The target is an FHA domain-containing protein from the bacterium Clostridium perfringens, and the sequence shown may be only one domain of it. FHA domains are best known for recognizing phosphorylated threonine in partner proteins. The binder is a nanobody, a single antibody domain whose CDR loops make most of the contact. Residues are numbered sequentially along each chain, not by an antibody scheme.

Target sequence: MSREVRICELCGTVNEPNNSECCNINCGEDLAFVSITVIEDEEVPGNQEENNIKEDSLSNINCASNIDNQHLTENFIRKRTMVLASKSIRNKVDGKSIEIPFEGCILGRDGDVEVEYFQQFPFISNSHASFEYNCDELMIKDEGSTNGTKVNGEKLIPGKALAINEGDAIRLANIEFIVE

Starting binder sequence: QVQLQESGGGLVQAGGSLRLSCAASGGSLSLDAVAWFRQAPGKAREFAAGINDEDGVIDYEDSVKGRFTISRDNAKNTMYLQMNSLKPEDTAVYYCAADSWIPAEILRDEEFYAYWGKGTQVTVSS

Structure prediction before any mutation:
Amino acid sequence: MSREVRICELCGTVNEPNNSECCNINCGEDLAFVSITVIEDEEVPGNQEENNIKEDSLSNINCASNIDNQHLTENFIRKRTMVLASKSIRNKVDGKSIEIPFEGCILGRDGDVEVEYFQQFPFISNSHASFEYNCDELMIKDEGSTNGTKVNGEKLIPGKALAINEGDAIRLANIEFIVE
Amino acid sequence: QVQLQESGGGLVQAGGSLRLSCAASGGSLSLDAVAWFRQAPGKAREFAAGINDEDGVIDYEDSVKGRFTISRDNAKNTMYLQMNSLKPEDTAVYYCAADSWIPAEILRDEEFYAYWGKGTQVTVSS
Repeated sequence: MSREVRICELCGTVNEPNNSECCNINCGEDLAFVSITVIEDEEVPGNQEENNIKEDSLSNINCASNIDNQHLTENFIRKRTMVLASKSIRNKVDGKSIEIPFEGCILGRDGDVEVEYFQQFPFISNSHASFEYNCDELMIKDEGSTNGTKVNGEKLIPGKALAINEGDAIRLANIEFIVE
Repeated sequence: QVQLQESGGGLVQAGGSLRLSCAASGGSLSLDAVAWFRQAPGKAREFAAGINDEDGVIDYEDSVKGRFTISRDNAKNTMYLQMNSLKPEDTAVYYCAADSWIPAEILRDEEFYAYWGKGTQVTVSS
């Protein structure tokens, strides 16, 4: 099934075609002149995030808009703000910070990121919780963990996504993280 | 923030009874798991009794089974520990603990309890 989207030329976020601004909270670029792109339900191979990244940024912000149609000017710089665009969670007990990649991830003892770190926690499931970006919102979902996932003390319903914000307390089993 | 406050501790002769209370306040959070832990002098804190309301489980450590009864009154946000046939070995600081949810299989594991009272001393004299 195909759908129409606008792909932000600055950060690569996929937007609904009627968004006037990029929904990525760390971006906010004007999308008024970004061309409509038709995509399949799954991304075409080679249309990965890196294929949408323009690493040579041209600072074309002093133009009327940050649209792709003006990208031919050498003053336009599109940058992937990877460090500031992603969110992290921090275990305040040991200071460990875990960056949540833009493609999302599963955290757990056999998850996608920081696997060796999570293997020290016997009560955390192999696939405990998943994280996903929905525009500028970070979403968390319990993946059917044995010992549960909590946000600000409330147990998540397995499989139901919940938006989380900076300052929220996330507990995977008995291990607490703060969203940063 | 949820706060837990114990009461009802004190000095009692062996064979006597005490009823401990733990009142919960300061939050809108439903506390499905509640427990009493105790710490005797010079010993690690240990589970005494607990309730998991969702699964309908009530669990007791073996040395108190039959003598202690844990209960709760959700309308008052209070849990109780009725302690009968007290022995000098029951001398300890008793802590109430609670959490929004703990699986029944790990109800005894203190690491899973987010909220704790300050403890109340129970002393059982010979």

The target's site mixes strands and loops. Lys150, Arg171 and Glu176 sit in strands and supply charge. The loops add Phe123, the polar residues Asn147, Asn152 and Asn174, and Gly148, Gly153, Lys155 and Ala173.

The starting binder meets this surface mainly through CDR3. Its Asp99 forms salt bridges with target Lys150 and Arg171, and its Ser100 side chain hydrogen-bonds to the backbone of Gly153. Trp101 lies against Asn147 and Lys155, while Phe112 covers Phe123, Asn147, Ala173 and Asn174. Trp101 and Phe112 also use their own backbones to hydrogen-bond to Lys150 and Arg171, respectively. From CDR1, Leu29 touches Gly153 and Glu154.

All structures here are modelled, and each verdict on binding is a computed judgment of how convincing the predicted interface looks; nothing was measured.

## Trial 1: positions 99, 103 and 112

This trial puts asparagine in place of Asp99, isoleucine in place of Pro103 and methionine in place of Phe112, all in CDR3. Predicted binding is sharply reduced, so the starting design remains the running best. Asp99 had paired with target Lys150 and Arg171, Phe112 had covered the Phe123–Asn174 area, and Pro103 had only grazed Thr146 and Asn147. The model finds no dependable placement for the variant. Asparagine has no charge to offer two basic residues, which may contribute, but the three substitutions cannot be separated.

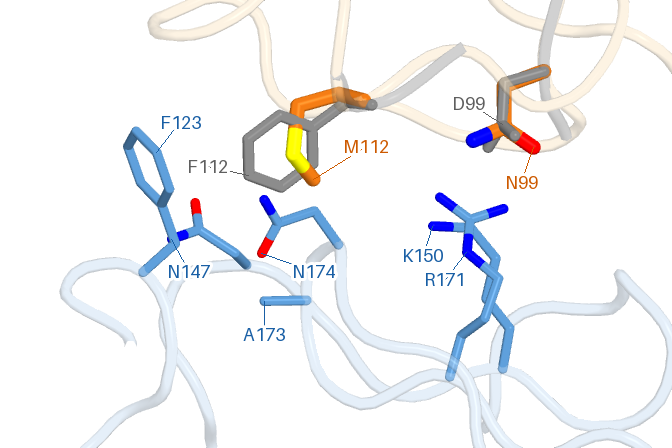
Asparagine in place of Asp99 and methionine in place of Phe112, laid onto the earlier pose, near target Phe123, Asn147, Lys150 and Arg171 (old side chains gray, new ones orange, target residues blue). Each close-up shows one of several predicted models, with close polar atoms joined by dashes; only those that persist from model to model count as bonds in the text.

## Trial 2: positions 99, 106 and 112

Here phenylalanine stands in place of Asp99, serine in place of Ile106 and arginine in place of Phe112. The result is a large drop in predicted binding, and the running best stays the same. Asp99's salt bridges and Phe112's broad contact are again at stake, along with Ile106's contact with target Asn147. No trustworthy pose emerges. One likely factor is charge: arginine at 112 brings a positive group toward a region that already holds Arg171. The shares of blame remain unknown.

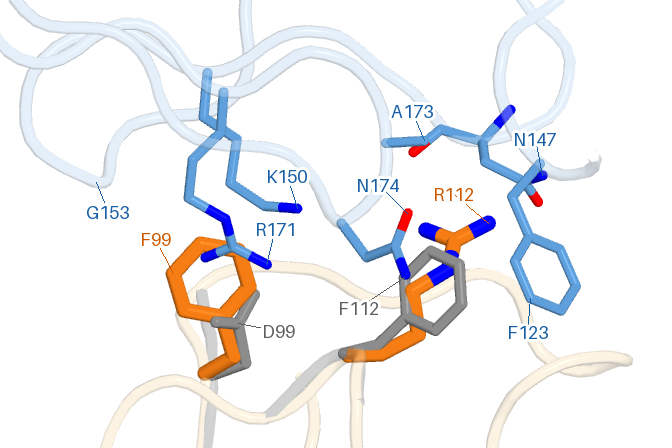
Phenylalanine in place of Asp99 and arginine in place of Phe112, laid onto the earlier pose, near target Phe123, Asn147, Lys150 and Arg171.

## Trial 3: position 100

The single substitution is threonine in place of Ser100. Predicted binding is reduced, and the running best holds. The serine side chain had hydrogen-bonded to the backbone of target Gly153. Threonine keeps the hydroxyl group, yet the model no longer settles on a binding arrangement. The added methyl group may crowd this spot, though with no reliable pose the contacts cannot confirm it.

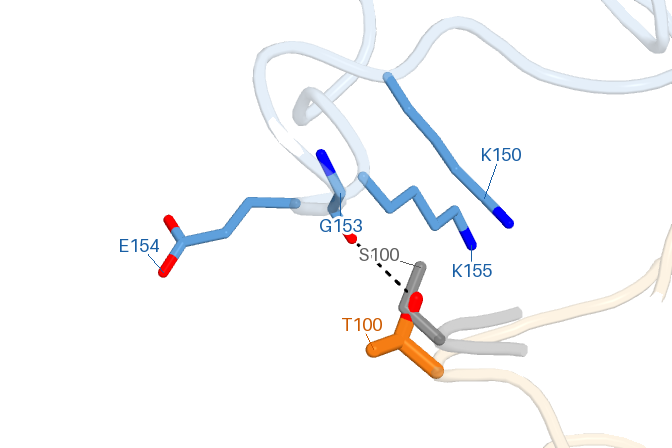
Threonine in place of Ser100, near target Lys150, Gly153, Glu154 and Lys155.

## Trial 4: positions 100, 101 and 109

Three CDR3 substitutions come together: arginine in place of Ser100, glutamate in place of Trp101 and tyrosine in place of Asp109. Predicted binding falls heavily, leaving the running best as it was. Ser100 had bonded to Gly153, Trp101 had spread over target Asn147 and Lys155, and Asp109 had made only slight contact with Phe123. The variant has no credible docked position. Glutamate lacks tryptophan's broad aromatic surface, a plausible loss, but this trial isolates none of the three.

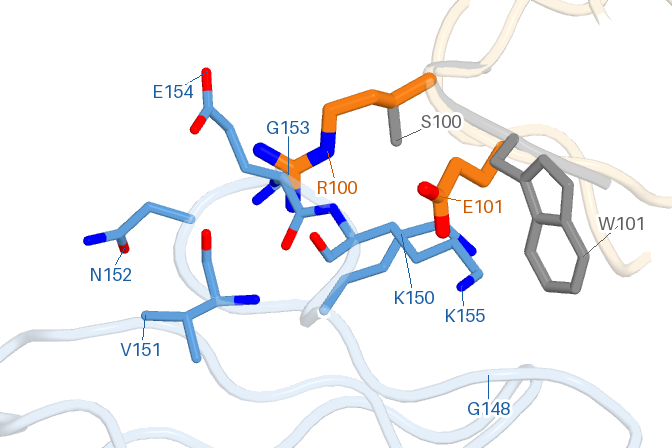
Arginine in place of Ser100 and glutamate in place of Trp101, laid onto the earlier pose, near target Lys150, Asn152, Gly153 and Lys155.

## Trial 5: position 100

Aspartate in place of Ser100 is the only substitution. It sharply reduces predicted binding, and the running best does not move. Serine's hydrogen bond to the Gly153 backbone was the contact at stake, and no reliable pose replaces it. Aspartate is larger than serine and charged, so it probably fits less easily where a small, neutral side chain sat.

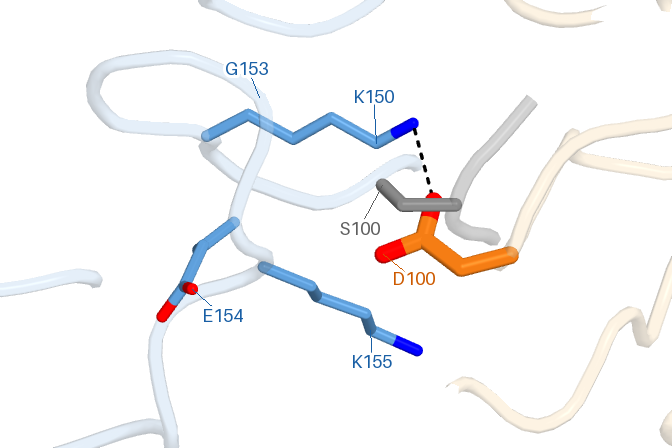
Aspartate in place of Ser100, near target Lys150, Gly153, Glu154 and Lys155.

## Trial 6: positions 106, 109 and 114

This trial combines glutamine in place of Ile106, asparagine in place of Asp109 and tryptophan in place of Ala114. Predicted binding is improved, and all three substitutions carry forward into a new running best.

Residue 106 moves its contact from target Asn147 to Phe123, while residue 109 still makes only slight contact with Phe123. Ala114 had hardly met Arg171; Trp114 now lies across Lys150, Asn152, Gly153, Ala169 and Arg171. There are costs: Asp99 loses its salt bridge with Arg171 but keeps the one with Lys150, and Phe112's backbone bond to Arg171 disappears. Tryptophan's large surface may outweigh these losses, but the trial does not show which substitution helps.

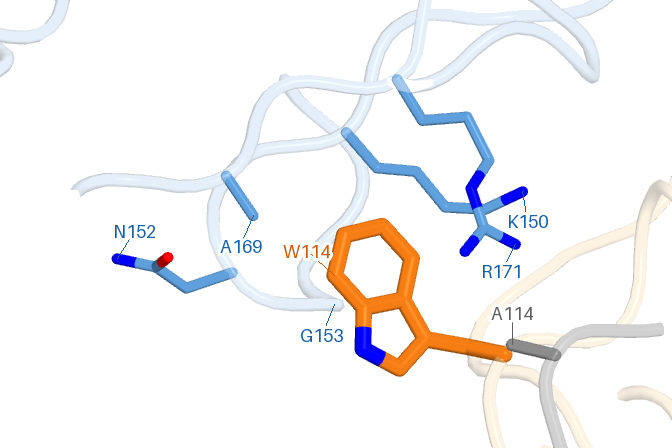
Tryptophan in place of Ala114, near target Lys150, Asn152, Gly153, Ala169 and Arg171.

## Trial 7: positions 100, 103 and 115

Isoleucine goes in place of Ser100, alanine in place of Pro103 and isoleucine in place of Tyr115. Predicted binding drops a long way, so the trial 6 design stays the running best. Ile100 rests against target Lys150 and Gly153 but cannot make serine's side-chain hydrogen bond. Ala103 keeps only a trace of proline's contact with Asn147, and residue 115 loses its light touch on Asn152 and Gly153. Asp99 regains its Arg171 salt bridge, while Trp114 gives up Lys150 and Ala169. The lost polar bond at 100 is a reasonable suspect, not a proven cause.

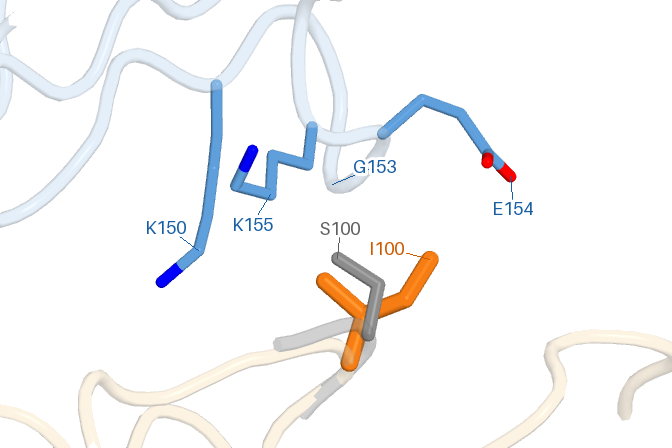
Isoleucine in place of Ser100, near target Lys150, Gly153, Glu154 and Lys155.

## Trial 8: position 99

Tryptophan in place of Asp99 is tested alone. Predicted binding is greatly reduced; the running best is retained. In that design Asp99 packs against target Lys150 and forms a salt bridge with it. With tryptophan, the modelled complex has no dependable arrangement. The likeliest reason is the loss of the negative charge facing a lysine.

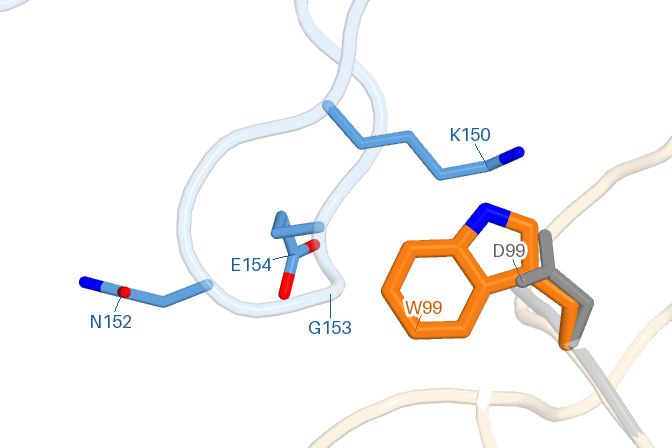
Tryptophan in place of Asp99, laid onto the earlier pose, near target Lys150, Asn152, Gly153 and Glu154.

## Trial 9: position 114

Glutamate replaces Trp114, with nothing else altered. Predicted binding is improved again, and Glu114 joins Gln106 and Asn109 in the new running best.

The tryptophan's wide contact gives way to a salt bridge between Glu114 and target Arg171. Asp99 recovers its own bridge to Arg171, and Ser100 gains a hydrogen bond to Lys150 and packing on Gly153. Asp99's packing on Lys150 and Glu111's packing on Asn174 are lost. Opposite charges probably explain much of the gain, even though Glu114 also sits near target Glu176, which is an unfavorable pairing of like charges.

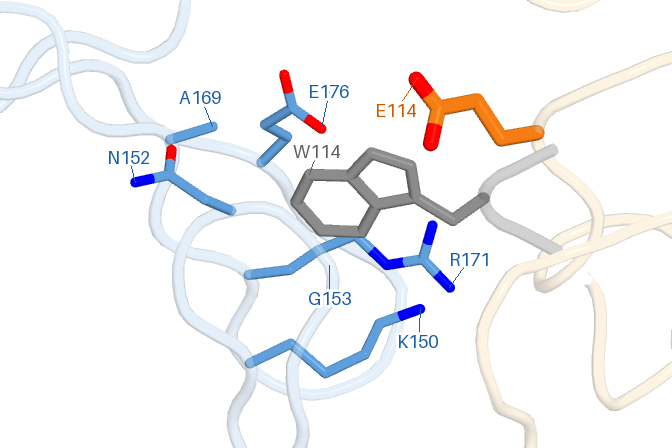
Glutamate in place of Trp114, near target Lys150, Gly153, Arg171 and Glu176.

## Trial 10: positions 100, 104 and 112

Threonine in place of Ser100, proline in place of Ala104 and methionine in place of Phe112 arrive together. Predicted binding is reduced, and the running best is kept. Thr100 still bonds to the Gly153 backbone but loses the hydrogen bond to target Lys150. Met112 retains Phe123, Asn147 and its backbone bond to Arg171, yet drops Ala173 and Asn174. Residue 104 has no steady target contact either way. Trp101 also loses packing on Asn147, Gly148 and Lys150, which outweighs small gains around Phe123 and Arg171. The weaker hold may reflect methionine's lack of an aromatic ring, but the substitutions are not separated.

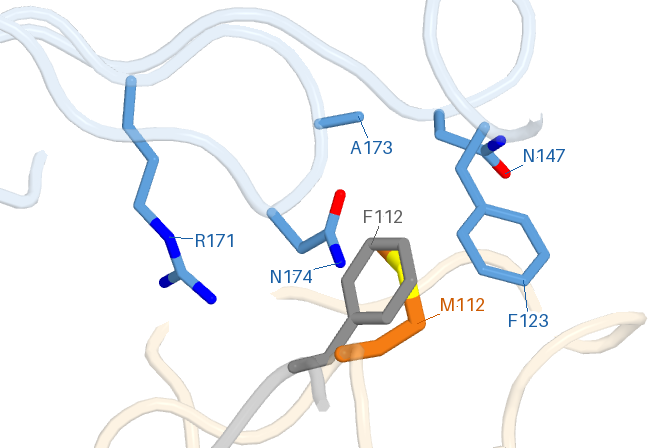
Methionine in place of Phe112, near target Phe123, Asn147, Arg171, Ala173 and Asn174.

## Trial 11: position 99

Threonine takes the place of Asp99. This single substitution causes a large loss of predicted binding, and the running best stands. Asp99 was bridging both target Lys150 and Arg171, and the model offers no reliable pose without it. Threonine is polar but uncharged, so it cannot form either salt bridge.

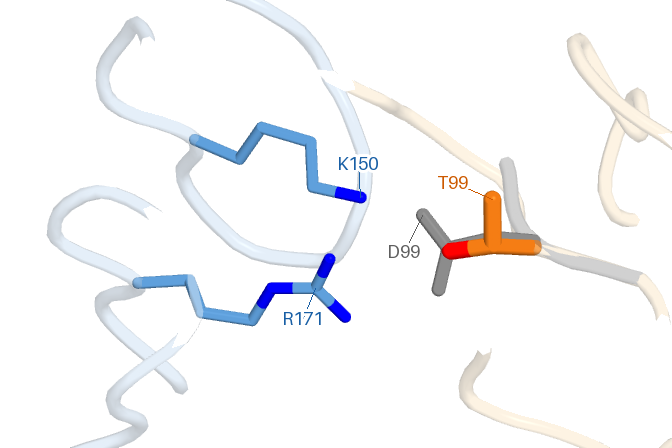
Threonine in place of Asp99, laid onto the earlier pose, near target Lys150 and Arg171.

## Trial 12: position 112

Methionine in place of Phe112 now stands alone. Predicted binding is reduced, and the running best is unchanged. Met112 keeps target Asn147, Ala173 and the backbone bond to Arg171, but loses Phe123 and Asn174. Elsewhere, Ser100 loses its bond to Lys150 and its packing on Gly153, and Trp101 no longer packs on Lys150. Glu114's added packing on Arg171 does not compensate. Losing the aromatic ring opposite Phe123 is a likely cause.

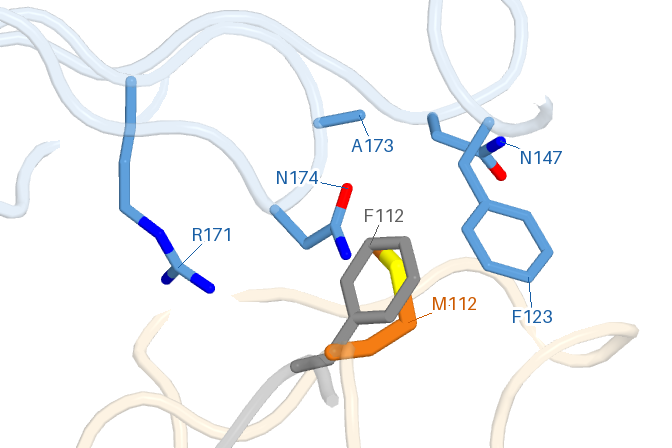
Methionine in place of Phe112, tested alone, near target Phe123, Asn147, Arg171, Ala173 and Asn174.

## Trial 13: position 99

The substitution is leucine in place of Asp99. Predicted binding is reduced by a wide margin, so the running best remains. Both salt bridges, to target Lys150 and Arg171, are at stake, and no convincing pose is found. Leucine is greasy and uncharged, probably a poor match for two basic residues.

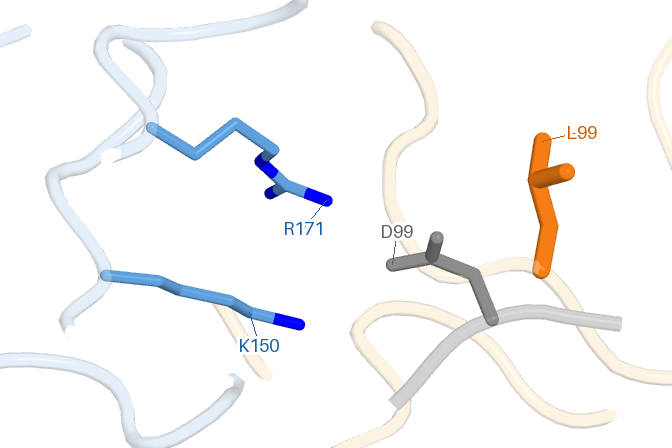
Leucine in place of Asp99, near target Lys150 and Arg171.

## Trial 14: position 99

Tryptophan in place of Asp99 returns, this time with Glu114 in the background. Predicted binding again falls far, and the running best is untouched. Asp99 now bridges both Lys150 and Arg171 of the target, and the variant has no settled placement. Glu114 evidently does not make up for the missing charge at 99.

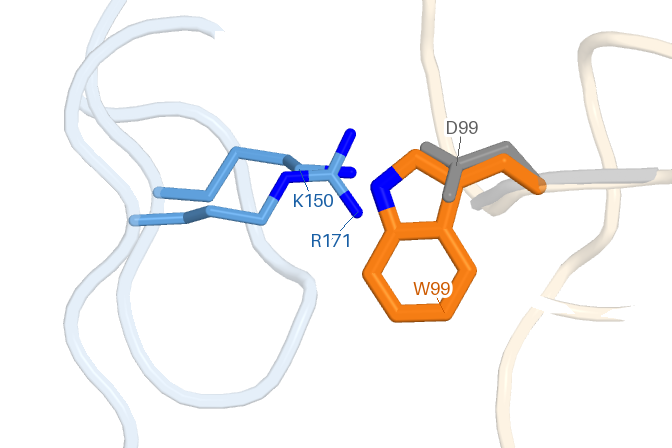
Tryptophan in place of Asp99, laid onto the earlier pose with Glu114 present, near target Lys150 and Arg171.

## Trial 15: positions 30, 100 and 114

Arginine in place of Ser30 in CDR1, threonine in place of Ser100 and tryptophan in place of Glu114 are made together. Predicted binding is strongly reduced, and the running best keeps its place. Residue 30 has no steady target contact before or after. Thr100 keeps its bond to the Gly153 backbone but loses Lys150. Trp114 regains its wide contact, while the Arg171 salt bridges of both Glu114 and Asp99 vanish. Losing that charge pairing is a plausible reason, though the effects remain entangled.

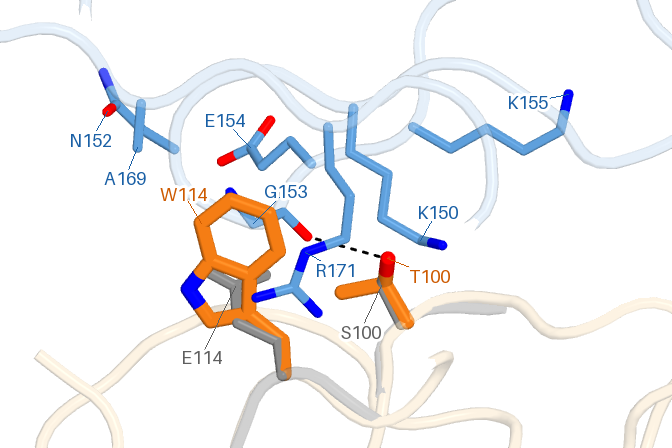
Tryptophan in place of Glu114 and threonine in place of Ser100, with the old binder laid onto the new pose, near target Lys150, Gly153, Ala169 and Arg171.

## The overall best

The best design is the one from trial 9, carrying Gln106, Asn109 and Glu114. Its predicted binding is far better than the starting design's, and its modelled interface earns moderate confidence.

Final binder sequence: QVQLQESGGGLVQAGGSLRLSCAASGGSLSLDAVAWFRQAPGKAREFAAGINDEDGVIDYEDSVKGRFTISRDNAKNTMYLQMNSLKPEDTAVYYCAADSWIPAEQLRNEEFYEYWGKGTQVTVSS

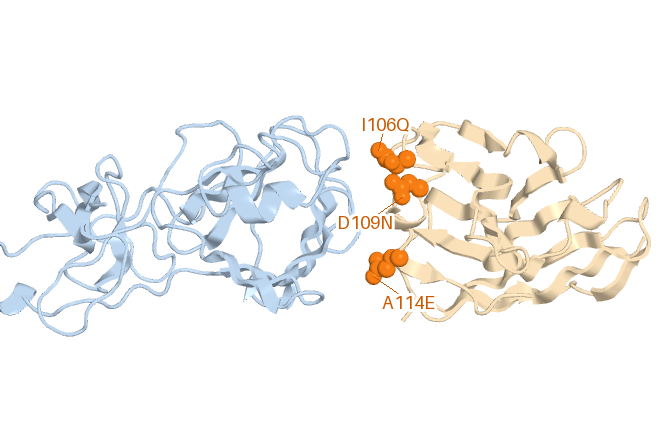
The whole final complex, with the target pale blue, the binder pale orange and the side chains that differ from the start shown as orange spheres.

## What this target wants from a binder

The predictions favor negative charge facing target Lys150 and Arg171. Position 99 is the clearest case: aspartate is preferred, and every uncharged replacement tried there fares far worse, including three different ones tested alone. At 114, glutamate beats tryptophan in a direct swap, despite nearby Glu176. Tryptophan first arrived in an improved trio, so its own value over alanine is unknown.

Position 100, beside Gly153, favors small, polar serine. Threonine and aspartate each do worse alone, while arginine and isoleucine fail in combinations. Position 112 favors phenylalanine, which reaches Phe123, Asn147, Ala173 and Asn174; methionine alone is worse, and arginine fails alongside other changes.

Other lessons are softer. Trp101 and Pro103 make useful-looking contacts, but their replacements were tested only in groups. Gln106 and Asn109 belong to the best design without separate proof of their worth. On this evidence, the things to avoid are removing the acid at 99, adding bulk at 100, giving up the aromatic ring at 112, and trading the acid at 114 for broad contact alone.